# A helical minibinder against FlaF

The target is the flagellar protein FlaF from Alphaproteobacteria.

Target sequence: MAQKDPISVIASSAGDDAFALTEAAVALSRALATADKPALAAALEGNFQLWVGIRTLVSRSDNPLPQDVKDNLIRLSQYTAQKTFELHDGVDEDTVESLINTNLQIAEGLLEGQAKLT

Starting binder: LSRIVRRAIRIYRLLRRIYRFFRAQLRDPGLPREQARRRREIIRKLRKLIPEMAEFIAEQIAKEA

The predicted pose of the binder on its target:
């Protein structure tokens, strides 16, 4: 079996990750538009869990992503956690917007990186 | 257009890009069967979510009219 390069490994999961990030952004966006507080709380928890999962995966020593990409994703997971906890004391629409934009930017980047491989 | 609508359009475009990405992966004859099954599952979700997002956009535009 030929050696798989790190870009090939990233490509195999990039679409799944882009979808998960975008789906979480949909949930946040819908909850904001309807002013549905329980839906927003559920969407915030789901997004938090997603970023905990991302941090866990990129923190594994066997994760083949470039270190600068890993460091960026870890920093964004810490940002996401901090902002989610700040919203516990009161909803700030600009903060929720920032969480949505973070997810969309990473999802777009994953797909653009994959497009260059193909 | 409001921030809500502009963001919803960005999300809609991204969902469509993800859909095209998975459709292209399924045309790869080397794709393992288990991975193909996972891609088809996500495509099924996207076929539902994309029209739902389009309806959301239309509803928000109507509210702002």
């Amino acid at each position: 079996m030929a050696q798989k390069d790190p870009i090939s490994v990233i490509a195999s999961s990039a679409g799944d990750d882009a979808f998960a990030l975008t789906e979480a952004a949909v949930a946040l966006s819908r909850a904001l538009a309807t002013a549905d507080k329980p839906a927003l709380a559920a969407a915030l928890e789901g997004n938090f869990q997603l970023w905990v999962g991302i941090r866990t995966l990129v923190s594994r020593s066997d994760n083949p992503l470039p270190q600068d990409v890993k460091d960026n994703l870890i920093r964004l997971s810490q940002y996401t956690a901090q902002k989610t906890f700040e919203l516990h004391d009161g909803v700030d629409e600009d903060t929720v917007e920032s969480l949505i934009n973070t997810n969309l930017q990473i999802a777009e980047g994953l797909l653009e990186g994959q497009a260059k491989l193909t | 257009l409001s921030r809500i609508v502009r963001r919803a359009i960005r999300i809609y475009r991204l969902l469509r890009r993800i859909y095209r990405f998975f459709r292209a992966q399924l045309r790869d004859p080397g794709l393992p069967r288990e991975q193909a099954r996972r891609r088809r599952e996500i495509i099924r979700k996207l076929r539902k979510l994309i029209p739902e997002m389009a309806e959301f956009i239309a509803e928000q535009i109507a509210k702002e009219a």

All structures and binding effects described here come from prediction, not from laboratory measurement.

## The nonpolar middle of the interface

Step 1 is Leu14→Phe/Ile42→Val, and in a word, the prediction is worse. On the binder's first helix, Phe14 reaches target Ala107 and Leu111 but leaves Leu104, while binder Ile18 loses target Ala18 and Leu111. On the second helix, Val42 no longer meets target Asp16. The ring may crowd its neighbour, though either substitution could be responsible. The start remains the running best.

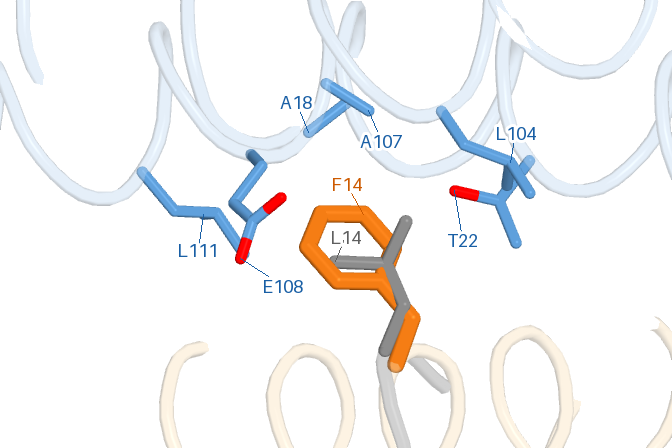
Leu14→Phe near target Thr22, Leu104 and Leu111, with the old side chain gray, the new one orange and target residues blue. The close-ups each come from a single predicted structure, whose polar contacts are dashed; the description keeps to bonds found in a majority of the models.

Step 2, Ile11→Met/Leu14→Pro, appears to impair predicted binding severely and is dropped. The original pair covers target Thr22, Ala25, Leu104 and Glu108, whereas the variant cannot be placed reliably. Proline lacks the backbone hydrogen-bond donor a helix needs, so I suspect it distorts the first helix.

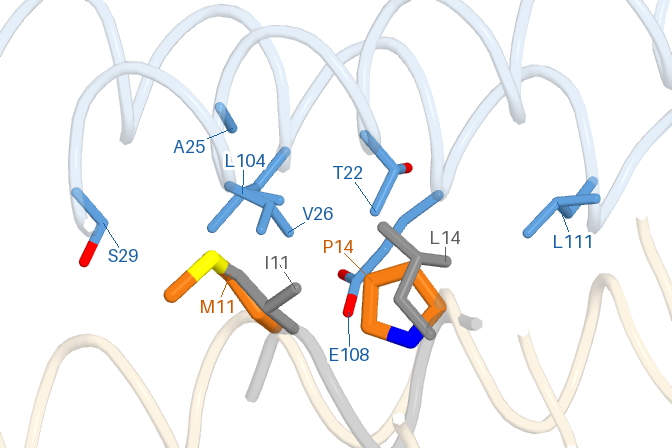
Ile11→Met/Leu14→Pro with target Thr22, Ala25, Leu104 and Glu108.

Step 3, Leu46→Gly, makes modelled binding weaker, so leucine stays. Leu46 rests against target Phe19, which glycine hardly reaches, and binder Arg10 also loses its hydrogen bond to target Asn101. Glycine probably both uncovers the ring and loosens the second helix.

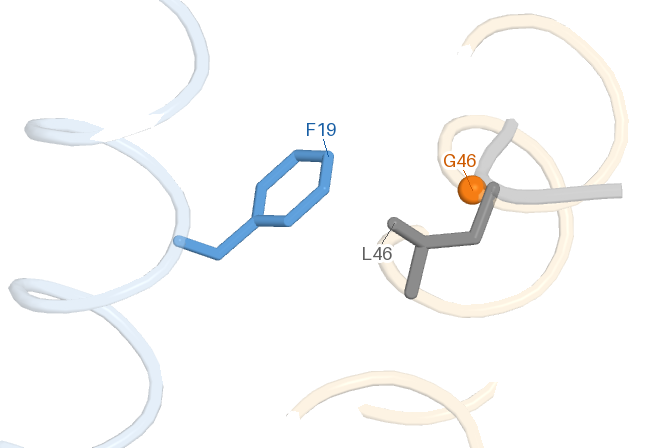
Leu46→Gly beside target Phe19.

## The polar edges

Step 4 is Arg7→Lys, and I would sum up the prediction as neutral. Arg7 hydrogen-bonds to target Ser29 and forms a salt bridge with Glu97. Lysine gives up both, but stays against target Ile100 and bonds to Asn101, which may compensate. The running best keeps arginine.

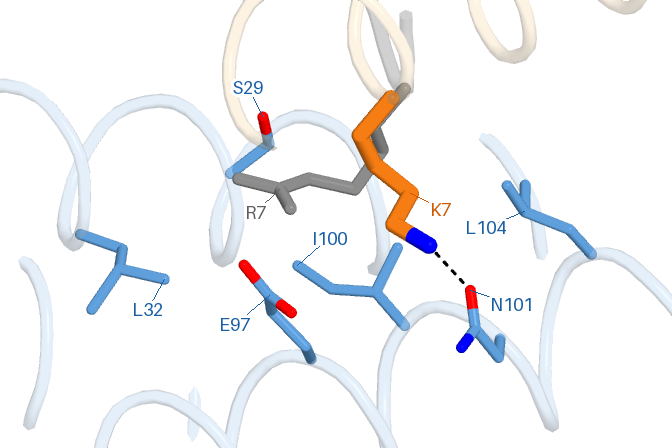
Arg7→Lys among target Ser29, Glu97, Ile100 and Asn101.

Step 5, Arg10→Asn/Ile11→Val, looks very damaging to predicted binding and is discarded. Arg10 lies along target Leu104, hydrogen-bonds to Asn101 and pairs with Glu108, while the shorter asparagine makes no lasting contact. Binder Val11 keeps target Leu104 but loses Ala25. Reduced reach at either position could explain the result.

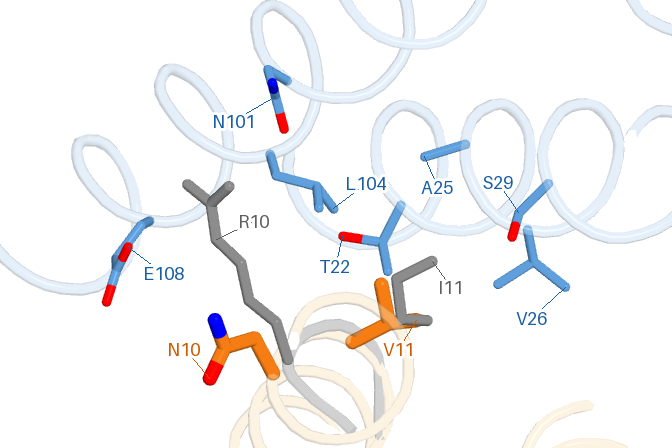
Arg10→Asn/Ile11→Val with target Ala25, Asn101, Leu104 and Glu108.

Step 6, Arg39→Asn/Ala65→Gln, makes computed binding stronger and becomes the running best. Arg39 only grazes target Asp16, Asn39 has no stable partner, and binder position 65 makes no lasting contact before or after. Binder Ile18 even loses target Leu111, so the contacts do not explain the gain.

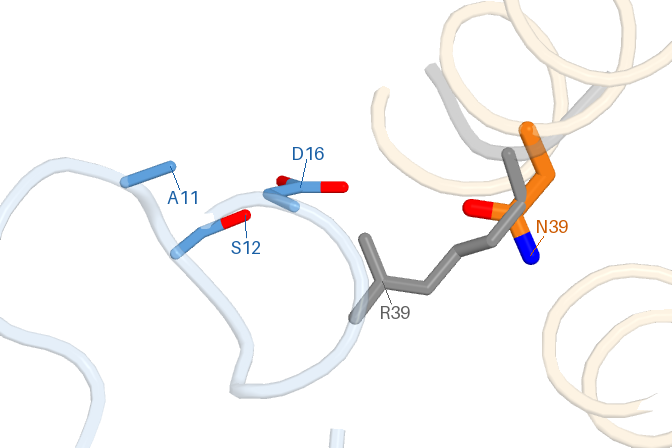
Arg39→Asn near target Ala11, Ser12 and Asp16.

For step 7, Arg10→Lys/Leu46→His, the short verdict is a far worse prediction. Lys10 still touches target Leu104 but engages neither Asn101 nor Glu108, suggesting that charge alone cannot replace arginine's branched tip. Binder His46 remains on target Phe19, though as a more polar partner than leucine. The blame cannot be divided, and neither is kept.

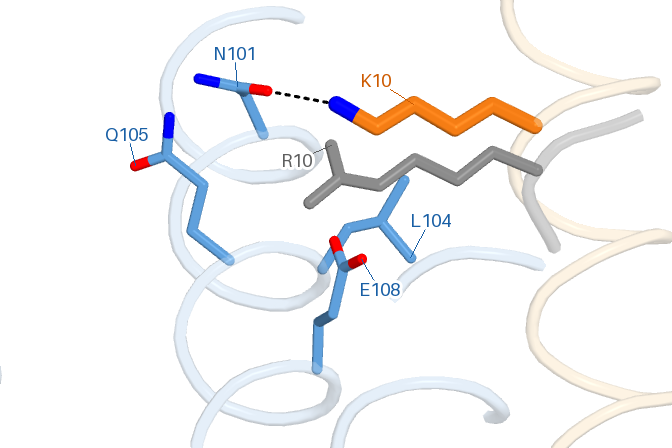
Arg10→Lys with target Asn101, Leu104, Gln105 and Glu108.

## Around target Gly15 and Leu111

Step 8, Phe21→Tyr/Gln25→Ile, appears to leave predicted binding about the same and is not adopted. Tyr21 keeps target Gly15 but loses Leu111, which binder Ile18 regains, perhaps balancing the exchange. Binder Gln25 only brushes target Ser13, and isoleucine finds no steady partner.

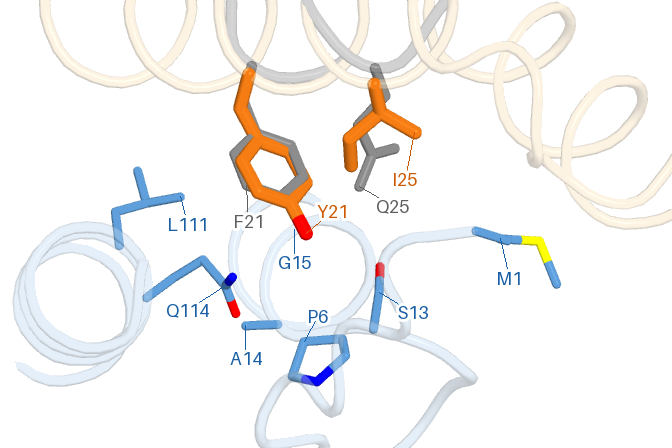
Phe21→Tyr/Gln25→Ile near target Ser13, Gly15 and Leu111.

Step 9, Phe22→Ile, makes predicted binding stronger and is carried forward. Isoleucine stays on target Gly15 but gives up the ring's contact with Asp16. Binder Gln35 now hydrogen-bonds to target Ser13 and Asp16, and binder Phe21 reaches target Ala14. My reading is that the smaller side chain lets polar partners approach.

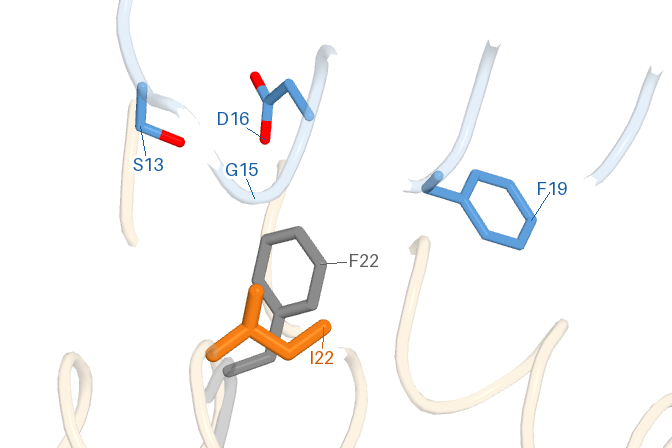
Phe22→Ile with target Ser13, Gly15, Asp16 and Phe19.

Step 10 is Arg10→Trp/Leu14→His, and put briefly, the prediction is much worse. Trp10 lies over target Asn101, Leu104 and Gln105 without arginine's hydrogen bond or salt bridge. Binder His14 bonds to target Thr22 but leaves Leu104. The pair seems to put a largely nonpolar ring where polar bonds are useful and a polar ring where nonpolar packing is. Both are dropped.

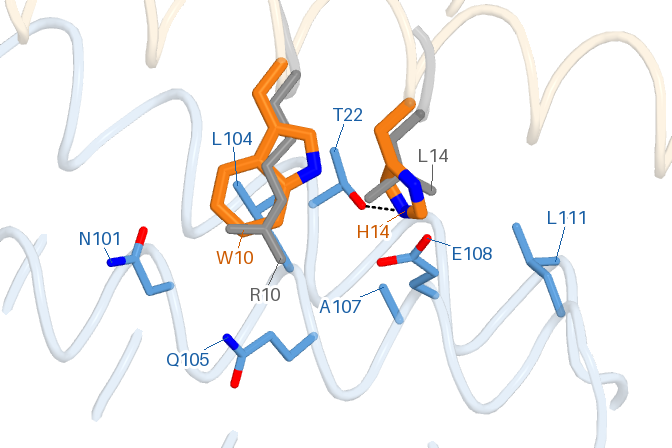
Arg10→Trp/Leu14→His among target Thr22, Asn101, Leu104 and Glu108.

Step 11, Arg17→His, appears to have little effect on modelled binding. Arg17 touches target Leu111 and forms a salt bridge with Glu112. With histidine the binder sits differently, meeting target Ala115 and hydrogen-bonding to Thr118, so the tie need not mean the two residues are interchangeable. Arginine stays.

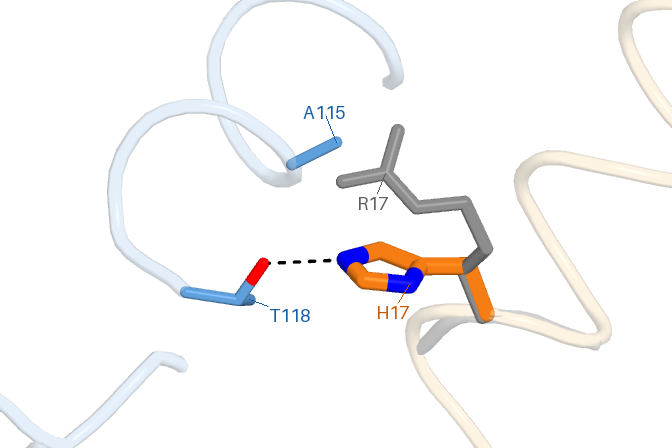
Arg17→His near target Ala115 and Thr118, with the old binder laid onto the new pose.

## Target Asp16 and the neighbouring surface

Step 12, Gln35→Arg/Arg38→Glu, weakens predicted binding and is set aside. Gln35 hydrogen-bonds to target Ser12, Ser13 and Asp16, while binder Arg38 bonds to target Ser12 and pairs with Asp16. Neither replacement holds a contact, and the binder shifts. Losing that network is a plausible cause, perhaps compounded by repulsion between the new glutamate and target Asp16.

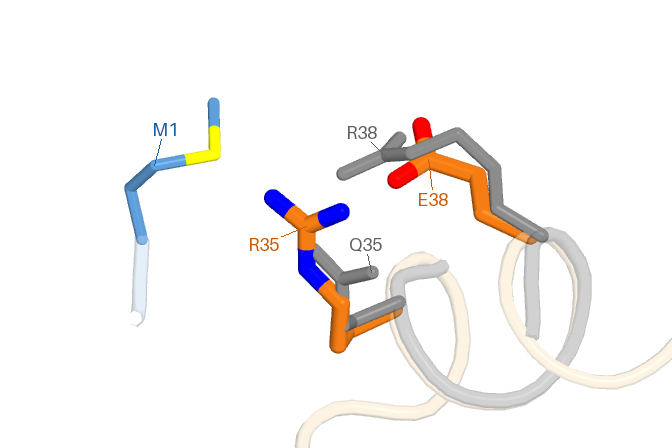
Gln35→Arg/Arg38→Glu with target Met1, the old binder superimposed on the new pose.

Step 13, Ile11→Met/Ile18→Trp, I would sum up as far worse in the prediction. Met11 adds target Ala25, Val26 and Ser29 to its Leu104 contact. Binder Trp18 leaves target Phe19 and spreads onto Ala14, Gly15, Leu111 and Gln114. Meanwhile binder Arg3, Arg10 and Leu14 lose their respective links to target Asp94, Asn101 and Leu104. The extra bulk may lever the helix out of place, and the pair is not kept.

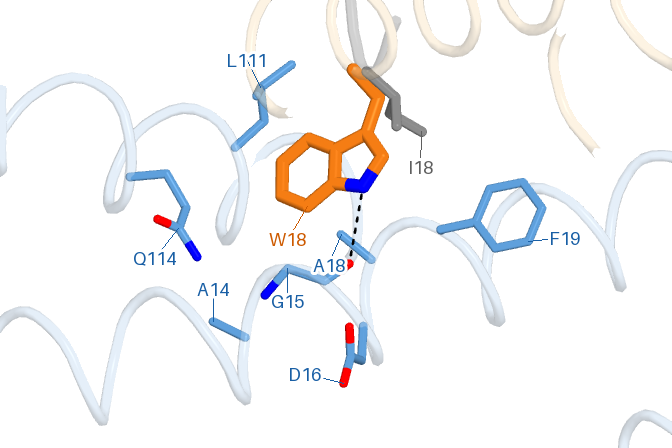
Ile18→Trp among target Gly15, Ala18, Phe19, Leu111 and Gln114.

Step 14, Arg17→Leu/Gln25→Met, appears to impair computed binding greatly and is discarded. Leucine cannot make the salt bridge to target Glu112 and, in an altered pose, only skims Ala115 and Thr118. Binder Met25 meets target Ile7. Histidine also loses that bridge in step 11 at no clear cost, so its loss is unlikely to be the whole explanation.

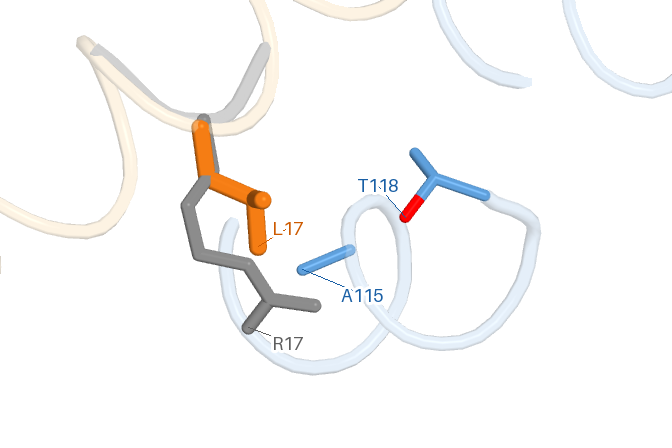
Arg17→Leu near target Ala115 and Thr118, with the old binder laid onto the new pose.

## Along the interface from target Glu97 to Ser12

Step 15, Arg7→Thr/Ile42→Thr, makes predicted binding stronger and becomes the running best. Thr7 trades the salt bridge with target Glu97 for a hydrogen bond, keeping Ile100 but leaving Ser29, and binder Arg3 gains a salt bridge to target Glu93. Binder Thr42 stays on target Phe19 and now hydrogen-bonds to Asp16. Threonine's hydroxyl and methyl groups seem to suit these mixed acidic and nonpolar surfaces, though neither substitution is tested alone.

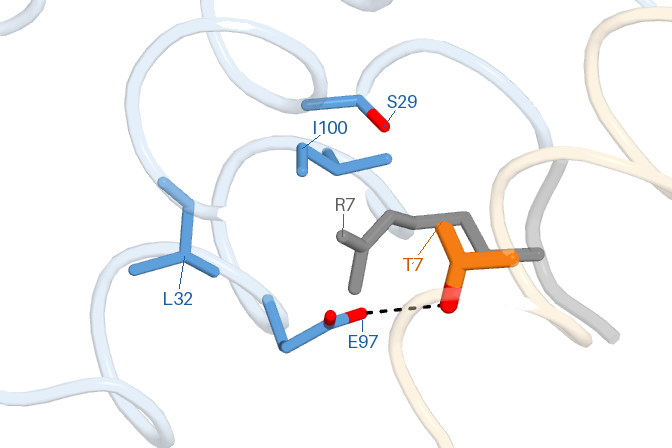
Arg7→Thr with target Ser29, Leu32, Glu97 and Ile100.

Step 16 is Leu14→Met/Gln60→Leu, and my word for the prediction is neutral. Met14 preserves leucine's contacts and adds target Ala107, while binder Leu60 settles against target Ala33, which glutamine only grazes. Possibly offsetting this, binder Arg10 loses its bridge to target Glu108, and binder Thr42 its bond to target Asp16. The running best is unchanged.

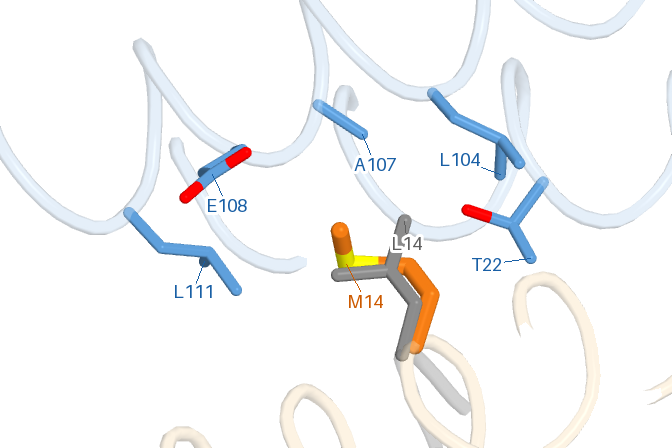
Leu14→Met among target Thr22, Leu104, Ala107 and Glu108.

Step 17, Ile22→Leu/Gln25→Glu, appears to make no real difference to modelled binding and is not adopted. Leu22 covers target Gly15 as isoleucine does. Binder Glu25 loses glutamine's hydrogen bond to the backbone of target Ser12, and binder Gln35 loses its bond to target Asp16, which suggests these bonds are dispensable here.

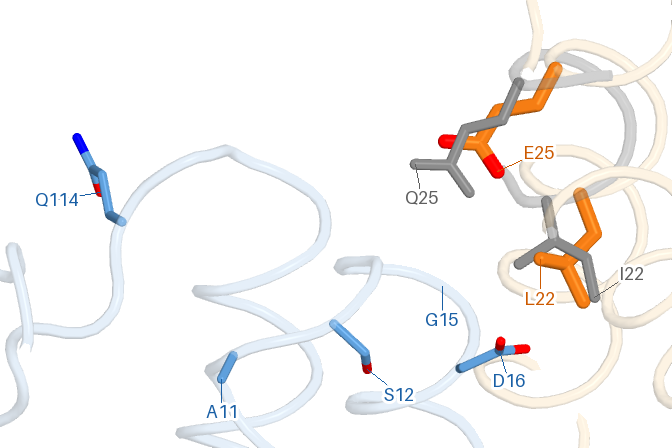
Ile22→Leu/Gln25→Glu near target Ser12, Gly15 and Asp16.

## What FlaF wants from a binder

The overall best is the design from step 15, carrying Arg7→Thr/Phe22→Ile/Arg39→Asn/Ile42→Thr/Ala65→Gln. It is predicted to bind far better than the start, with a confidently modelled interface.

Final binder: LSRIVRTAIRIYRLLRRIYRFIRAQLRDPGLPREQARRNRETIRKLRKLIPEMAEFIAEQIAKEQ

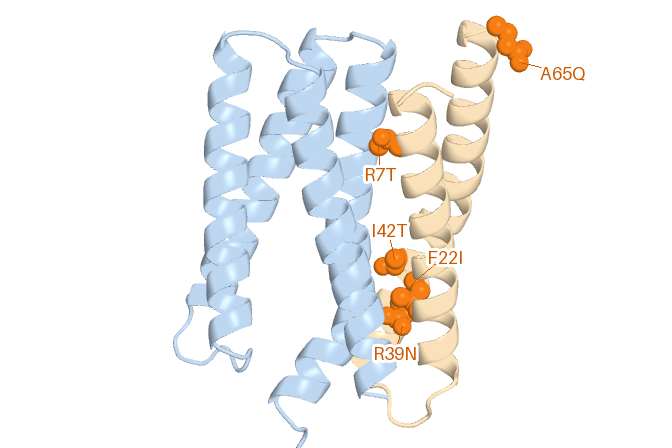
The whole final complex, with the target pale blue, the binder pale orange and side chains that differ from the start as orange spheres.

The predictions favor medium-sized aliphatic side chains in the middle. Binder Ile11, Leu14, Leu15 and Ile18 cover the target surface around Phe19, Thr22, Leu104 and Leu111, while binder Leu46 and Leu49 meet target Phe19 from the second helix. Methionine seems tolerated at binder position 14. Over target Gly15, binder position 22 does better with isoleucine than phenylalanine, and leucine looks acceptable.

At the edges, they favor hydrogen-bond donors and positive charges facing the target's acids. Binder Arg10 looks especially worth keeping, since every variant that replaces it fares far worse, although always alongside a second substitution. Binder Arg3 pairs with target Glu93 and Asp94, binder Arg17 with target Glu112, and binder Arg38 with target Asp16. Threonines at binder positions 7 and 42 are favored as a pair.

The predictions argue against proline or glycine at core helical positions, against rings at binder positions 14, 18 and 46, and against disrupting binder Gln35 and Arg38 together, though most of this evidence comes from paired substitutions. A larger side chain that touches more of FlaF is not expected to help if it displaces its neighbours.